# Nanobody design against a DUF2267 domain-containing protein from Archangiaceae

The surface covered here is built mostly from helices, with a short loop between two of them. It mixes greasy patches with charge: several glutamates stand around exposed aliphatic and aromatic side chains, and arginines lie close by. The binder is a nanobody, a single antibody domain that reaches the target mainly through its three CDR loops. Structures and binding effects alike are computed, not measured; they are plausible, but remain predictions.

Target sequence: MSLKISREQMQAMVQNSEAMFLTALERLVRSEHAAVVADLPAELLQEMLRQACAAAKRYGMADPPDIAGFVMLMFEFGPQFHEHPAIHAVLTETSLPAHQRLQAVARNTAEPVWRAVEATLHKQRWFEGD

Starting nanobody: DVQLVESGGGVVQPGGSLRLSCVASGYLRLFHQLGWYRQAPGKEREKVAHINKSGTASYADSAKGRFTISRDESKNTVYLQMNSLRPEDTAAYYCRARMFFFLDDYWGQGTLVTVSS

The predicted pose of the binder on its target:
Amino acid sequence: MSLKISREQMQAMVQNSEAMFLTALERLVRSEHAAVVADLPAELLQEMLRQACAAAKRYGMADPPDIAGFVMLMFEFGPQFHEHPAIHAVLTETSLPAHQRLQAVARNTAEPVWRAVEATLHKQRWFEGD
Amino acid sequence: DVQLVESGGGVVQPGGSLRLSCVASGYLRLFHQLGWYRQAPGKEREKVAHINKSGTASYADSAKGRFTISRDESKNTVYLQMNSLRPEDTAAYYCRARMFFFLDDYWGQGTLVTVSS
């Protein structure tokens, strides 16, 4: 079977898939983090989700479950959780696939590191220039 | 690595109460869903209750009105309060934790609950 999909058709398919994924992410965040996002306008939450997905992709996450996991960490521990040196070191370990790096963050990061990240929640920014 | 340890099972009369505890060795806030399942002899393992990060709980029909799931993040513990126990509640009860959507699924070793006269 030869591939006959044009570049424009591929771009449309990616855009449609992204919109569906962002809708699913919004439902998940509103279910899991209702208190954090309860008063946020839908347009603002959608932009936060786009920023969160972009952050995950910068670490090489491509599969929807990996991106969703990273996004959930951002809503649980703040948009800059990944900047903590202990967490950043694991996320940038390129000898491992992105999924395994995310698993290692979740499994092996010590509780004091998570508590230190939580202590900075009030300082963390979703958007540049906050 | 994450481990789940259940406790609180035992023998109780019909109408009695038990509180099951499940202590996690990881940071409890990392689990997007926590729950209790049970398996009676000769039967398939079935859901009893789930609780998400928001504290929203859901129950199997057999548990509604009698069982309450809760979580205590300061103790890394999830609980199942079981009231008005019946002989059909006799089973091994298992704690389950799911870390991030589709990443990892963890089970405890189980604690036995026996409801008999």
């Amino acid at each position: 079977m030869s591939l006959k999909i044009s570049r424009e058709q591929m771009q449309a398919m990616v855009q449609n898939s992204e919109a569906m994924f962002l809708t699913a992410l919004e439902r998940l965040v509103r279910s899991e983090h209702a208190a954090v996002v309860a008063d946020l306008p839908a347009e603002l939450l959608q932009e936060m989700l786009r920023q969160a997905c972009a952050a995950a992709k910068r670490y090489g996450m491509a599969d929807p479950p990996d991106i969703a996991g990273f996004v959930m960490l951002m809503f649980e521990f703040g948009p800059q959780f990944h900047e903590h040196p202990a967490i950043h070191a694991v996320l940038t370990e390129t000898s491992l696939p992105a999924h395994q790096r995310l698993q290692a963050v979740a499994r092996n990061t010590a509780e004091p590191v998570w508590r230190a990240v939580e202590a900075t929640l009030h300082k963390q920014r979703w958007f540049e220039g906050d | 690595d994450v481990q789940l340890v259940e406790s609180g099972g035992g023998v109780v009369q019909p109408g009695g109460s038990l509180r099951l505890s499940c202590v996690a060795s990881g940071y409890l806030r990392l689990f997007h869903q926590l729950g209790w399942y049970r398996q009676a002899p000769g039967k398939e393992r079935e859901k009893v209750a789930h609780i998400n990060k928001s504290g929203t709980a859901s129950y199997a029909d057999s548990a509604k009105g009698r069982f309450t799931i809760s979580r205590d993040e300061s103790k890394n513990t999830v609980y199942l309060q079981m009231n008005s126990l019946r002989p059909e509640d006799t089973a091994a009860y298992y704690c389950r934790a799911r870390m991030f959507f589709f990443l990892d699924d963890y089970w405890g070793q189980g604690t036995l609950v026996t409801v008999s006269s």

Residues are numbered sequentially along each chain, so the nanobody numbers follow no antibody scheme.

In the starting model, CDR1 does much of the work. Binder Tyr27 lies against the target's Phe77, Glu111, Trp114, Arg115 and Glu118, while binder Arg29 forms a salt bridge with Glu118. In CDR3, binder Phe101 meets the target's Leu28, and Asp104 pairs with Arg107. Each design below is compared with the reference, the best design so far.

## Lysine for Arg29, valine for Leu30

This design puts lysine in place of Arg29 and valine in place of Leu30, both in CDR1. It ranks higher and becomes the reference. Lys29 keeps the salt bridge with target Glu118 and the contact with Glu76, though it no longer packs against Glu118. Val30 still touches Phe77, Ala106 and Trp114. Both substitutions preserve the chemistry, charge for charge and grease for grease, which probably explains why the site accepts them; the contacts don't show where the gain comes from.

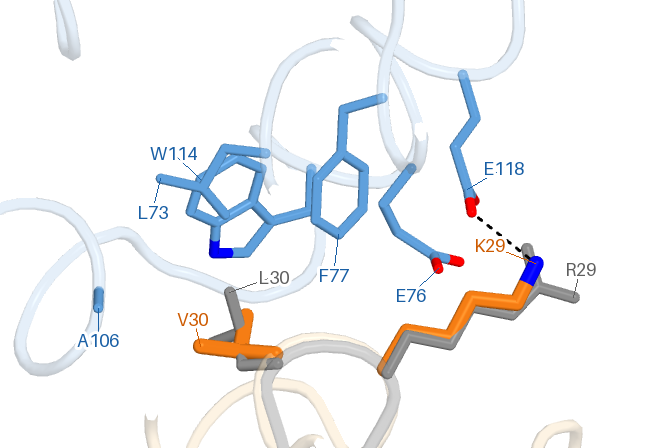
Lysine in place of Arg29 and valine in place of Leu30 (old side chains gray, new ones orange), near target residues Glu76, Phe77, Trp114 and Glu118 (blue). Here and below, any dashes link polar atoms that lie close in one sampled model; the description keeps to bonds found in a majority of the models.

## Asparagine for Tyr27, isoleucine for Phe102

Here asparagine takes the place of Tyr27 in CDR1 and isoleucine that of Phe102 in CDR3. The design ranks far lower, and the reference stays. Tyr27 packs across five target residues and hydrogen-bonds to Arg115 and Glu118; Phe102 touches only Pro65. The model finds no reliable pose for the new pair. Asparagine is small and lacks an aromatic ring, so it probably cannot fill tyrosine's place, but the two effects are not separated.

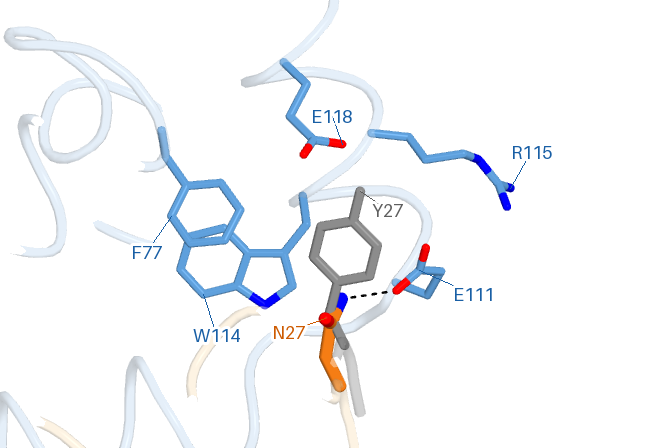
Asparagine in place of Tyr27, with target residues Phe77, Glu111, Trp114, Arg115 and Glu118.

## Alanine for Val30, asparagine for Asp104

This design combines alanine in place of Val30 with asparagine in place of Asp104. It is predicted to diminish binding greatly, so the reference stands. Val30 packs on the target's Phe77, Ala106 and Trp114, and Asp104 has a salt bridge with Arg107 and a hydrogen bond to Gln103. No trustworthy pose emerges. Alanine offers less greasy surface and asparagine has no charge; either loss, or both, may matter.

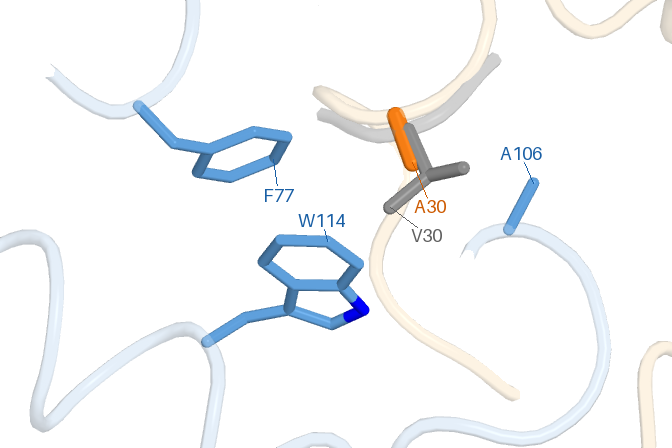
Alanine in place of Val30, facing target residues Phe77, Ala106 and Trp114.

## Methionine for Lys29, isoleucine for Asp104

With methionine in place of Lys29 and isoleucine in place of Asp104, the modelled interface deteriorates badly. The reference is unchanged. Both old side chains are charged and hold salt bridges, Lys29 with target Glu118 and Asp104 with Arg107. Neither replacement can form one, a likely handicap, though the model gives no dependable pose to inspect and cannot apportion the loss.

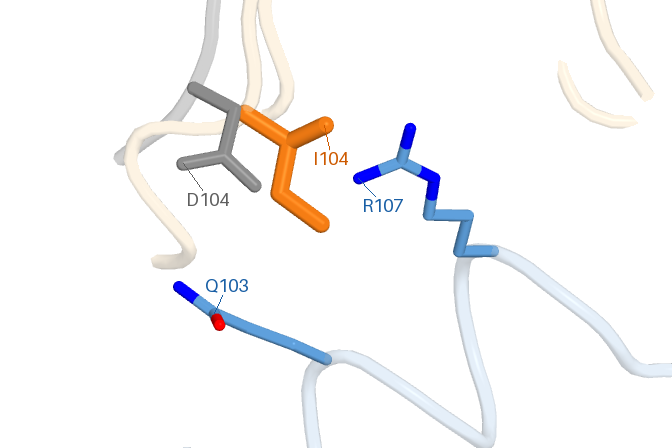
Isoleucine in place of Asp104, beside target residues Gln103 and Arg107.

## Glutamine for Tyr27, tryptophan for His32

Glutamine in place of Tyr27 joins tryptophan in place of His32, also in CDR1. This design ranks far below the reference, which carries on. His32 only grazes target Glu32, whereas Tyr27 has its broad contact with Phe77, Trp114 and their neighbours. Again the pose is unreliable. Glutamine is polar but not aromatic, a probable weakness against this surface; the bulky tryptophan may contribute too.

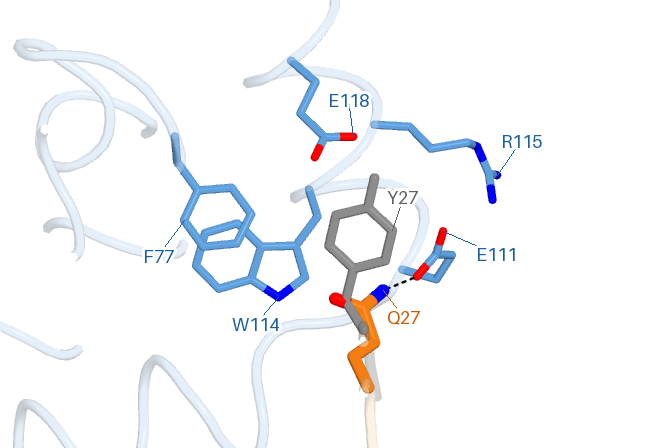
Glutamine in place of Tyr27, with target residues Phe77, Glu111, Trp114, Arg115 and Glu118.

## Threonine for Tyr27, leucine for Phe100

Threonine replaces Tyr27 and leucine replaces Phe100 in CDR3. The design ranks lower, a plain drop, and is not carried forward. The pose shifts: Thr27 keeps only the contact with target Trp114, and Leu100 loses Phe100's contacts with Gly69, Leu73 and Ala106. Binder Asn52 gains a hydrogen bond to Glu32, but that does not offset the decline. Threonine's small size probably accounts for its reduced contact.

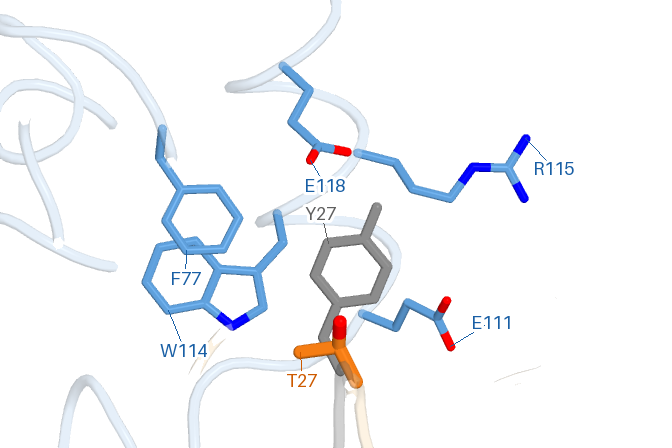
Threonine in place of Tyr27, with target residues Phe77, Glu111, Trp114, Arg115 and Glu118.

## Isoleucine for Met99, leucine for Asp104

Isoleucine stands in place of Met99 and leucine in place of Asp104, both in CDR3. The ranking is essentially unchanged, and the reference is kept. Leu104 gives up the salt bridge with target Arg107 and now only brushes it, while Ile99 has little left of Met99's contact with Ala106 and Arg107. Elsewhere, binder Asp1 packs on Arg107 and Phe102 reaches Gly69 and Gln103. These new contacts may compensate, which suggests the Asp104 salt bridge is not indispensable.

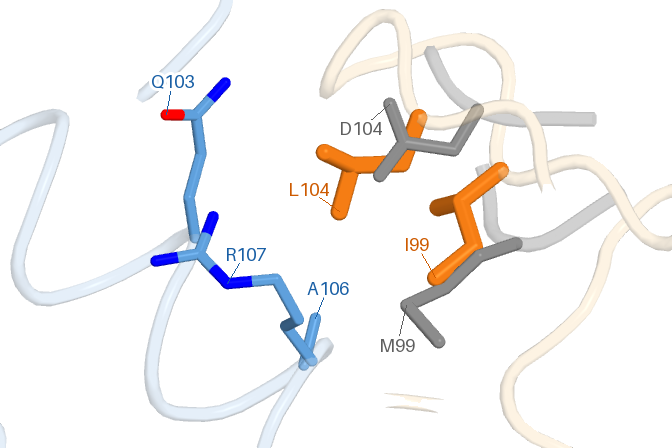
Leucine in place of Asp104 and isoleucine in place of Met99, near target residues Gln103, Ala106 and Arg107.

## Leucine for Asn52, tyrosine for Phe101, leucine for Asp104

Three substitutions come together: leucine in place of Asn52 in CDR2, and tyrosine in place of Phe101 and leucine in place of Asp104 in CDR3. The modelled interface improves, and this design becomes the reference. The pose shifts. Tyr101 hydrogen-bonds to target Glu32 and packs on Ala68, Gly69 and Met72, while Leu104 rests on Gln103 and Ala106. Asn52 had only a marginal contact to lose. Tyrosine's mix of aromatic ring and polar group plausibly helps, but the gain belongs to the set.

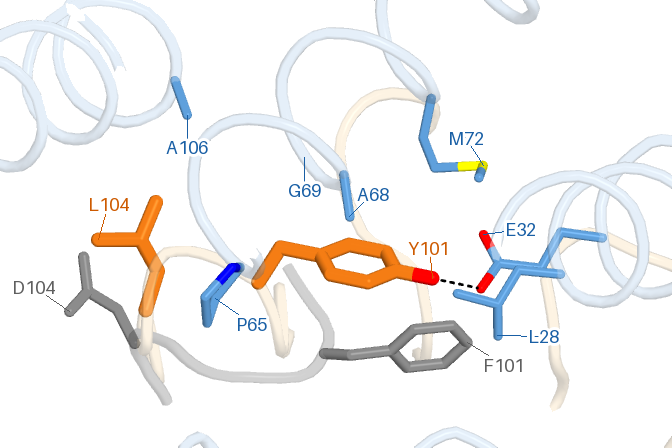
Tyrosine in place of Phe101 and leucine in place of Asp104, with target residues Leu28, Glu32, Ala68, Gly69 and Met72.

## Asparagine for Lys29, tyrosine for His32

Asparagine takes the place of Lys29, and tyrosine that of His32. The design is predicted to diminish binding severely; the reference remains. Lys29 now bridges both Glu76 and Glu118 on the target, and His32 packs on Leu3 and hydrogen-bonds to Glu32. No credible pose is found for the replacements. Uncharged asparagine cannot supply lysine's salt bridges, a likely part of the problem.

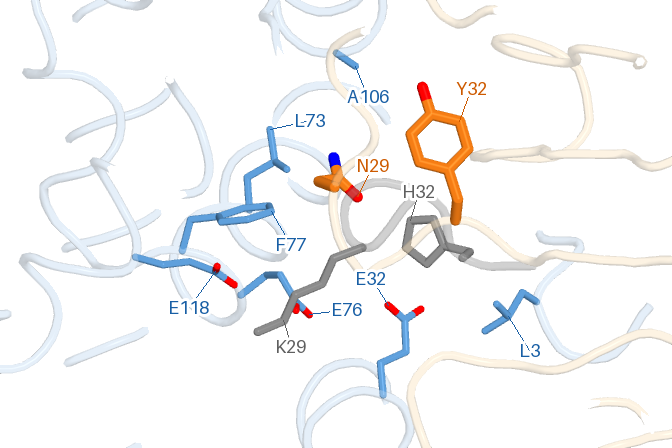
Asparagine in place of Lys29 and tyrosine in place of His32, near target residues Leu3, Glu32, Glu76 and Glu118.

## Lysine for Tyr27, threonine for Tyr101

Lysine in place of Tyr27 is paired with threonine in place of Tyr101. This design falls far down the ranking, leaving the reference as it was. Both tyrosines make broad contacts, Tyr27 around target Trp114 and Tyr101 around Gly69 and Met72, each with a hydrogen bond to a glutamate. The replacements yield no firm pose. Lysine could in principle suit the nearby glutamates, but it lacks the aromatic ring; the shared loss of aromatic surface is a reasonable suspect.

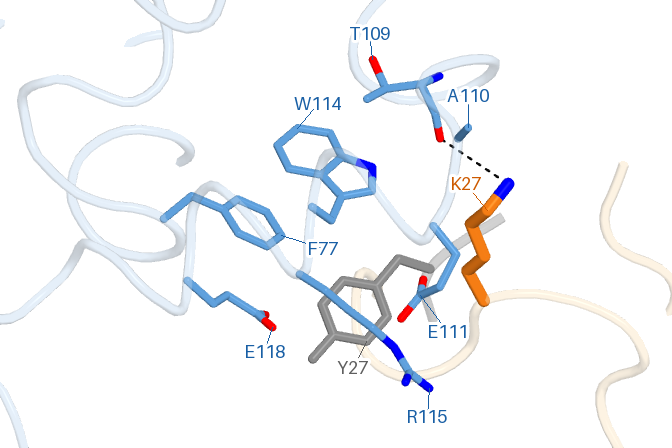
Lysine in place of Tyr27, with target residues Phe77, Glu111, Trp114, Arg115 and Glu118.

## Threonine for Phe100, leucine for Phe102

Threonine in place of Phe100 and leucine in place of Phe102 change two neighbouring CDR3 positions. The design ranks higher and becomes the reference. Yet contacts shrink: Thr100 loses Phe100's touch on target Leu3, and Leu102 packs only on the target's own Leu102, though its backbone hydrogen bond to Gln103 survives. The contacts do not explain the gain; they show only that two large aromatic rings are dispensable here.

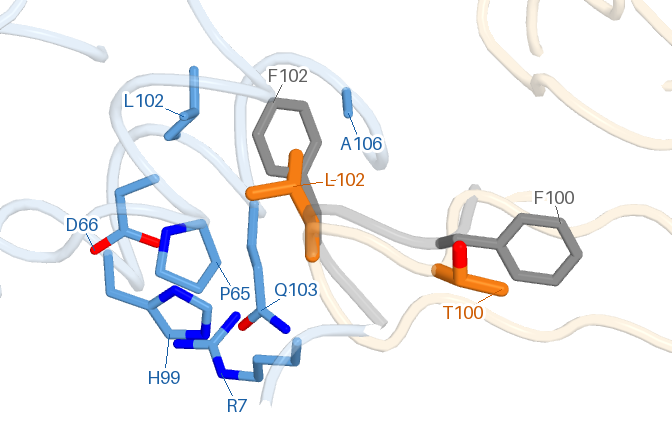
Leucine in place of Phe102 and threonine in place of Phe100, near target residues Leu102, Gln103 and Ala106.

## Arginine for Lys29, phenylalanine for Leu104

Arginine returns in place of Lys29, with phenylalanine in place of Leu104. The design ranks far lower, and the reference holds. Arg29 retains salt bridges with target Glu76 and Glu118 but loses its packing on Glu76 and Phe77; Phe104 still packs on Gln103. Hydrogen bonds from the framework disappear, including those from the backbones of binder Glu73 and Ser74 to Arg115. Keeping the charge is evidently not enough in this combination, and the direct contacts do not fully explain so large a drop.

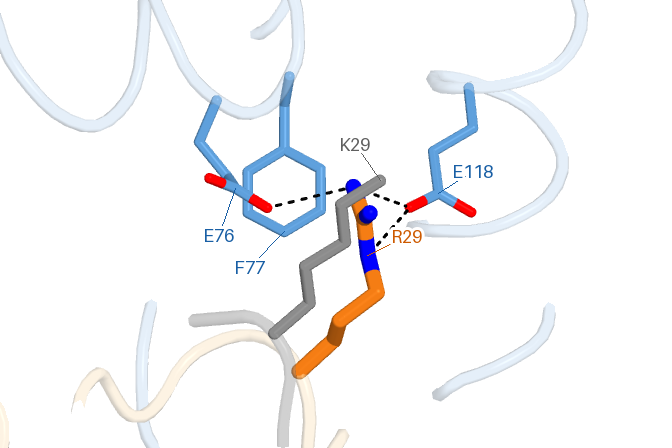
Arginine in place of Lys29, with target residues Glu76, Phe77 and Glu118.

## Arginine for Ser54, methionine for Tyr101

Arginine in place of Ser54 in CDR2 accompanies methionine in place of Tyr101. The result is level with the reference, which is retained. Position 54 merely skims target Ser31 and Glu32 before and after. Met101 loses the hydrogen bond to Glu32 but packs on Pro65 and Ala68, and its backbone still bonds to Arg7. Methionine's greasy side chain probably replaces enough of tyrosine's packing to break even.

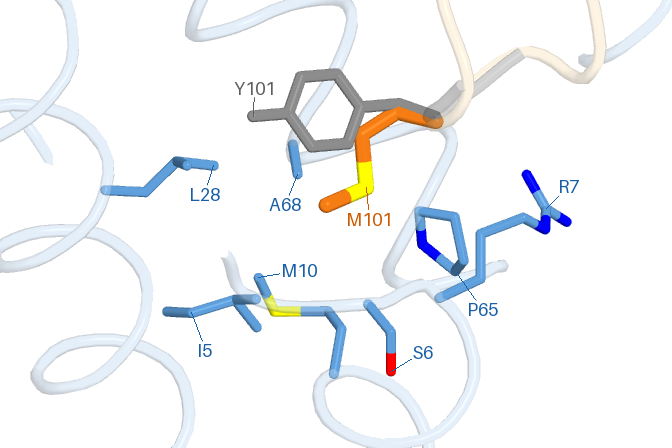
Methionine in place of Tyr101, with target residues Arg7, Leu28, Pro65 and Ala68.

## Leucine for Tyr101, phenylalanine for Tyr106

Leucine in place of Tyr101 is combined with phenylalanine in place of Tyr106, both in CDR3. Binding is predicted to be boosted, and the design becomes the reference. Leu101 gives up the hydrogen bond to target Glu32 and packs on Ala68 and Gly69. Phe106 packs on Arg107, which Tyr106 hardly reached. Greasy side chains seem to suit both places, though the two contributions remain entangled.

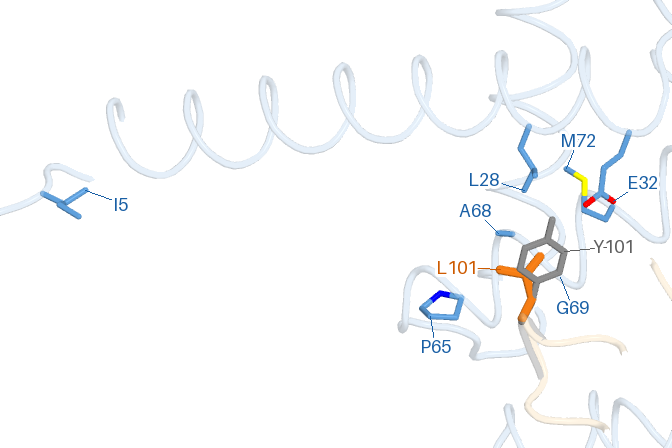
Leucine in place of Tyr101, near target residues Leu28, Glu32, Ala68, Gly69 and Met72.

## Arginine for Leu101, phenylalanine for Leu104

Arginine replaces Leu101 and phenylalanine replaces Leu104. The modelled interface deteriorates sharply, so the reference is untouched. Leu101 packs on target Ala68 and Gly69, and Leu104 on Gln103, Ala106 and Arg107; the new pair has no reliable pose. A charged arginine is probably a poor match for the small, nonpolar spot under Leu101, but the bulkier Phe104 may share the blame.

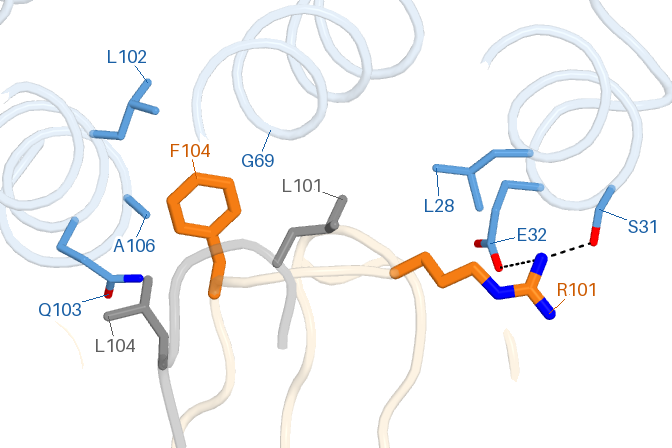
Phenylalanine in place of Leu104 and arginine in place of Leu101, near target residues Gly69, Gln103 and Ala106.

## Serine for Gly26, histidine for Lys29

Serine in place of Gly26 and histidine in place of Lys29 both alter CDR1. The design ranks far lower and is set aside. In a shifted pose, His29 only grazes target Glu118, with neither of Lys29's salt bridges. Binder His32 gains hydrogen bonds to Glu76 and the backbone of Glu32, but Val2 loses its backbone pairing with Arg107. Histidine's weaker positive charge is a likely handicap; serine's share is unknown.

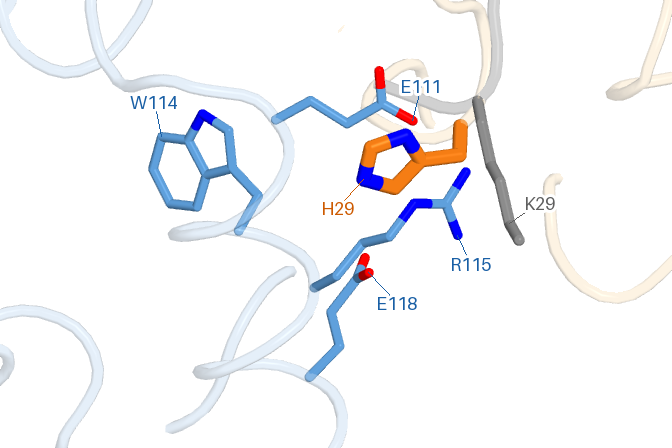
Histidine in place of Lys29, with target residues Glu111, Trp114, Arg115 and Glu118.

## The final design

The best design overall is the one that brings in Leu101 and Phe106. It ranks far above the starting nanobody, and its modelled interface is confident.

Final nanobody: DVQLVESGGGVVQPGGSLRLSCVASGYLKVFHQLGWYRQAPGKEREKVAHILKSGTASYADSAKGRFTISRDESKNTVYLQMNSLRPEDTAAYYCRARMTLLLLDFWGQGTLVTVSS

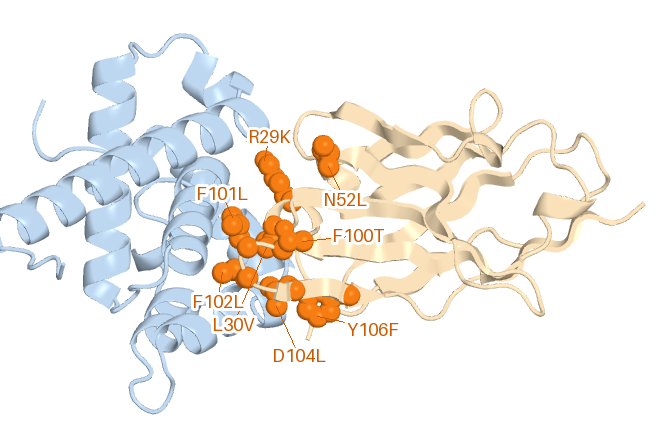
The whole final complex, target in pale blue and binder in pale orange, with the side chains that differ from the start as orange spheres.

## What this target wants from a binder

The predictions favor a CDR1 anchored by Tyr27, whose aromatic, partly polar side chain spans target Phe77, Trp114 and Glu118. Asparagine, glutamine, threonine and lysine all appear there in lower-ranked designs, always alongside another substitution. At position 29 they favor lysine, facing Glu76 and Glu118. Uncharged or weakly charged replacements are best avoided, and arginine is no sure substitute. Position 30 suits a compact greasy residue such as valine; alanine may be too small.

In CDR3, position 101 favors greasy contact with the target's Ala68 and Gly69: leucine does well, methionine holds level, and threonine and arginine appear only in much weaker designs. Leucine also serves at 104, where the original salt bridge with Arg107 proves dispensable, while asparagine, isoleucine and phenylalanine all coincide with large drops. Phenylalanine at 106 is favored for its packing on Arg107, and positions 100 and 102 need no large aromatic ring. Because substitutions were tried in combination, these preferences are leads rather than isolated effects.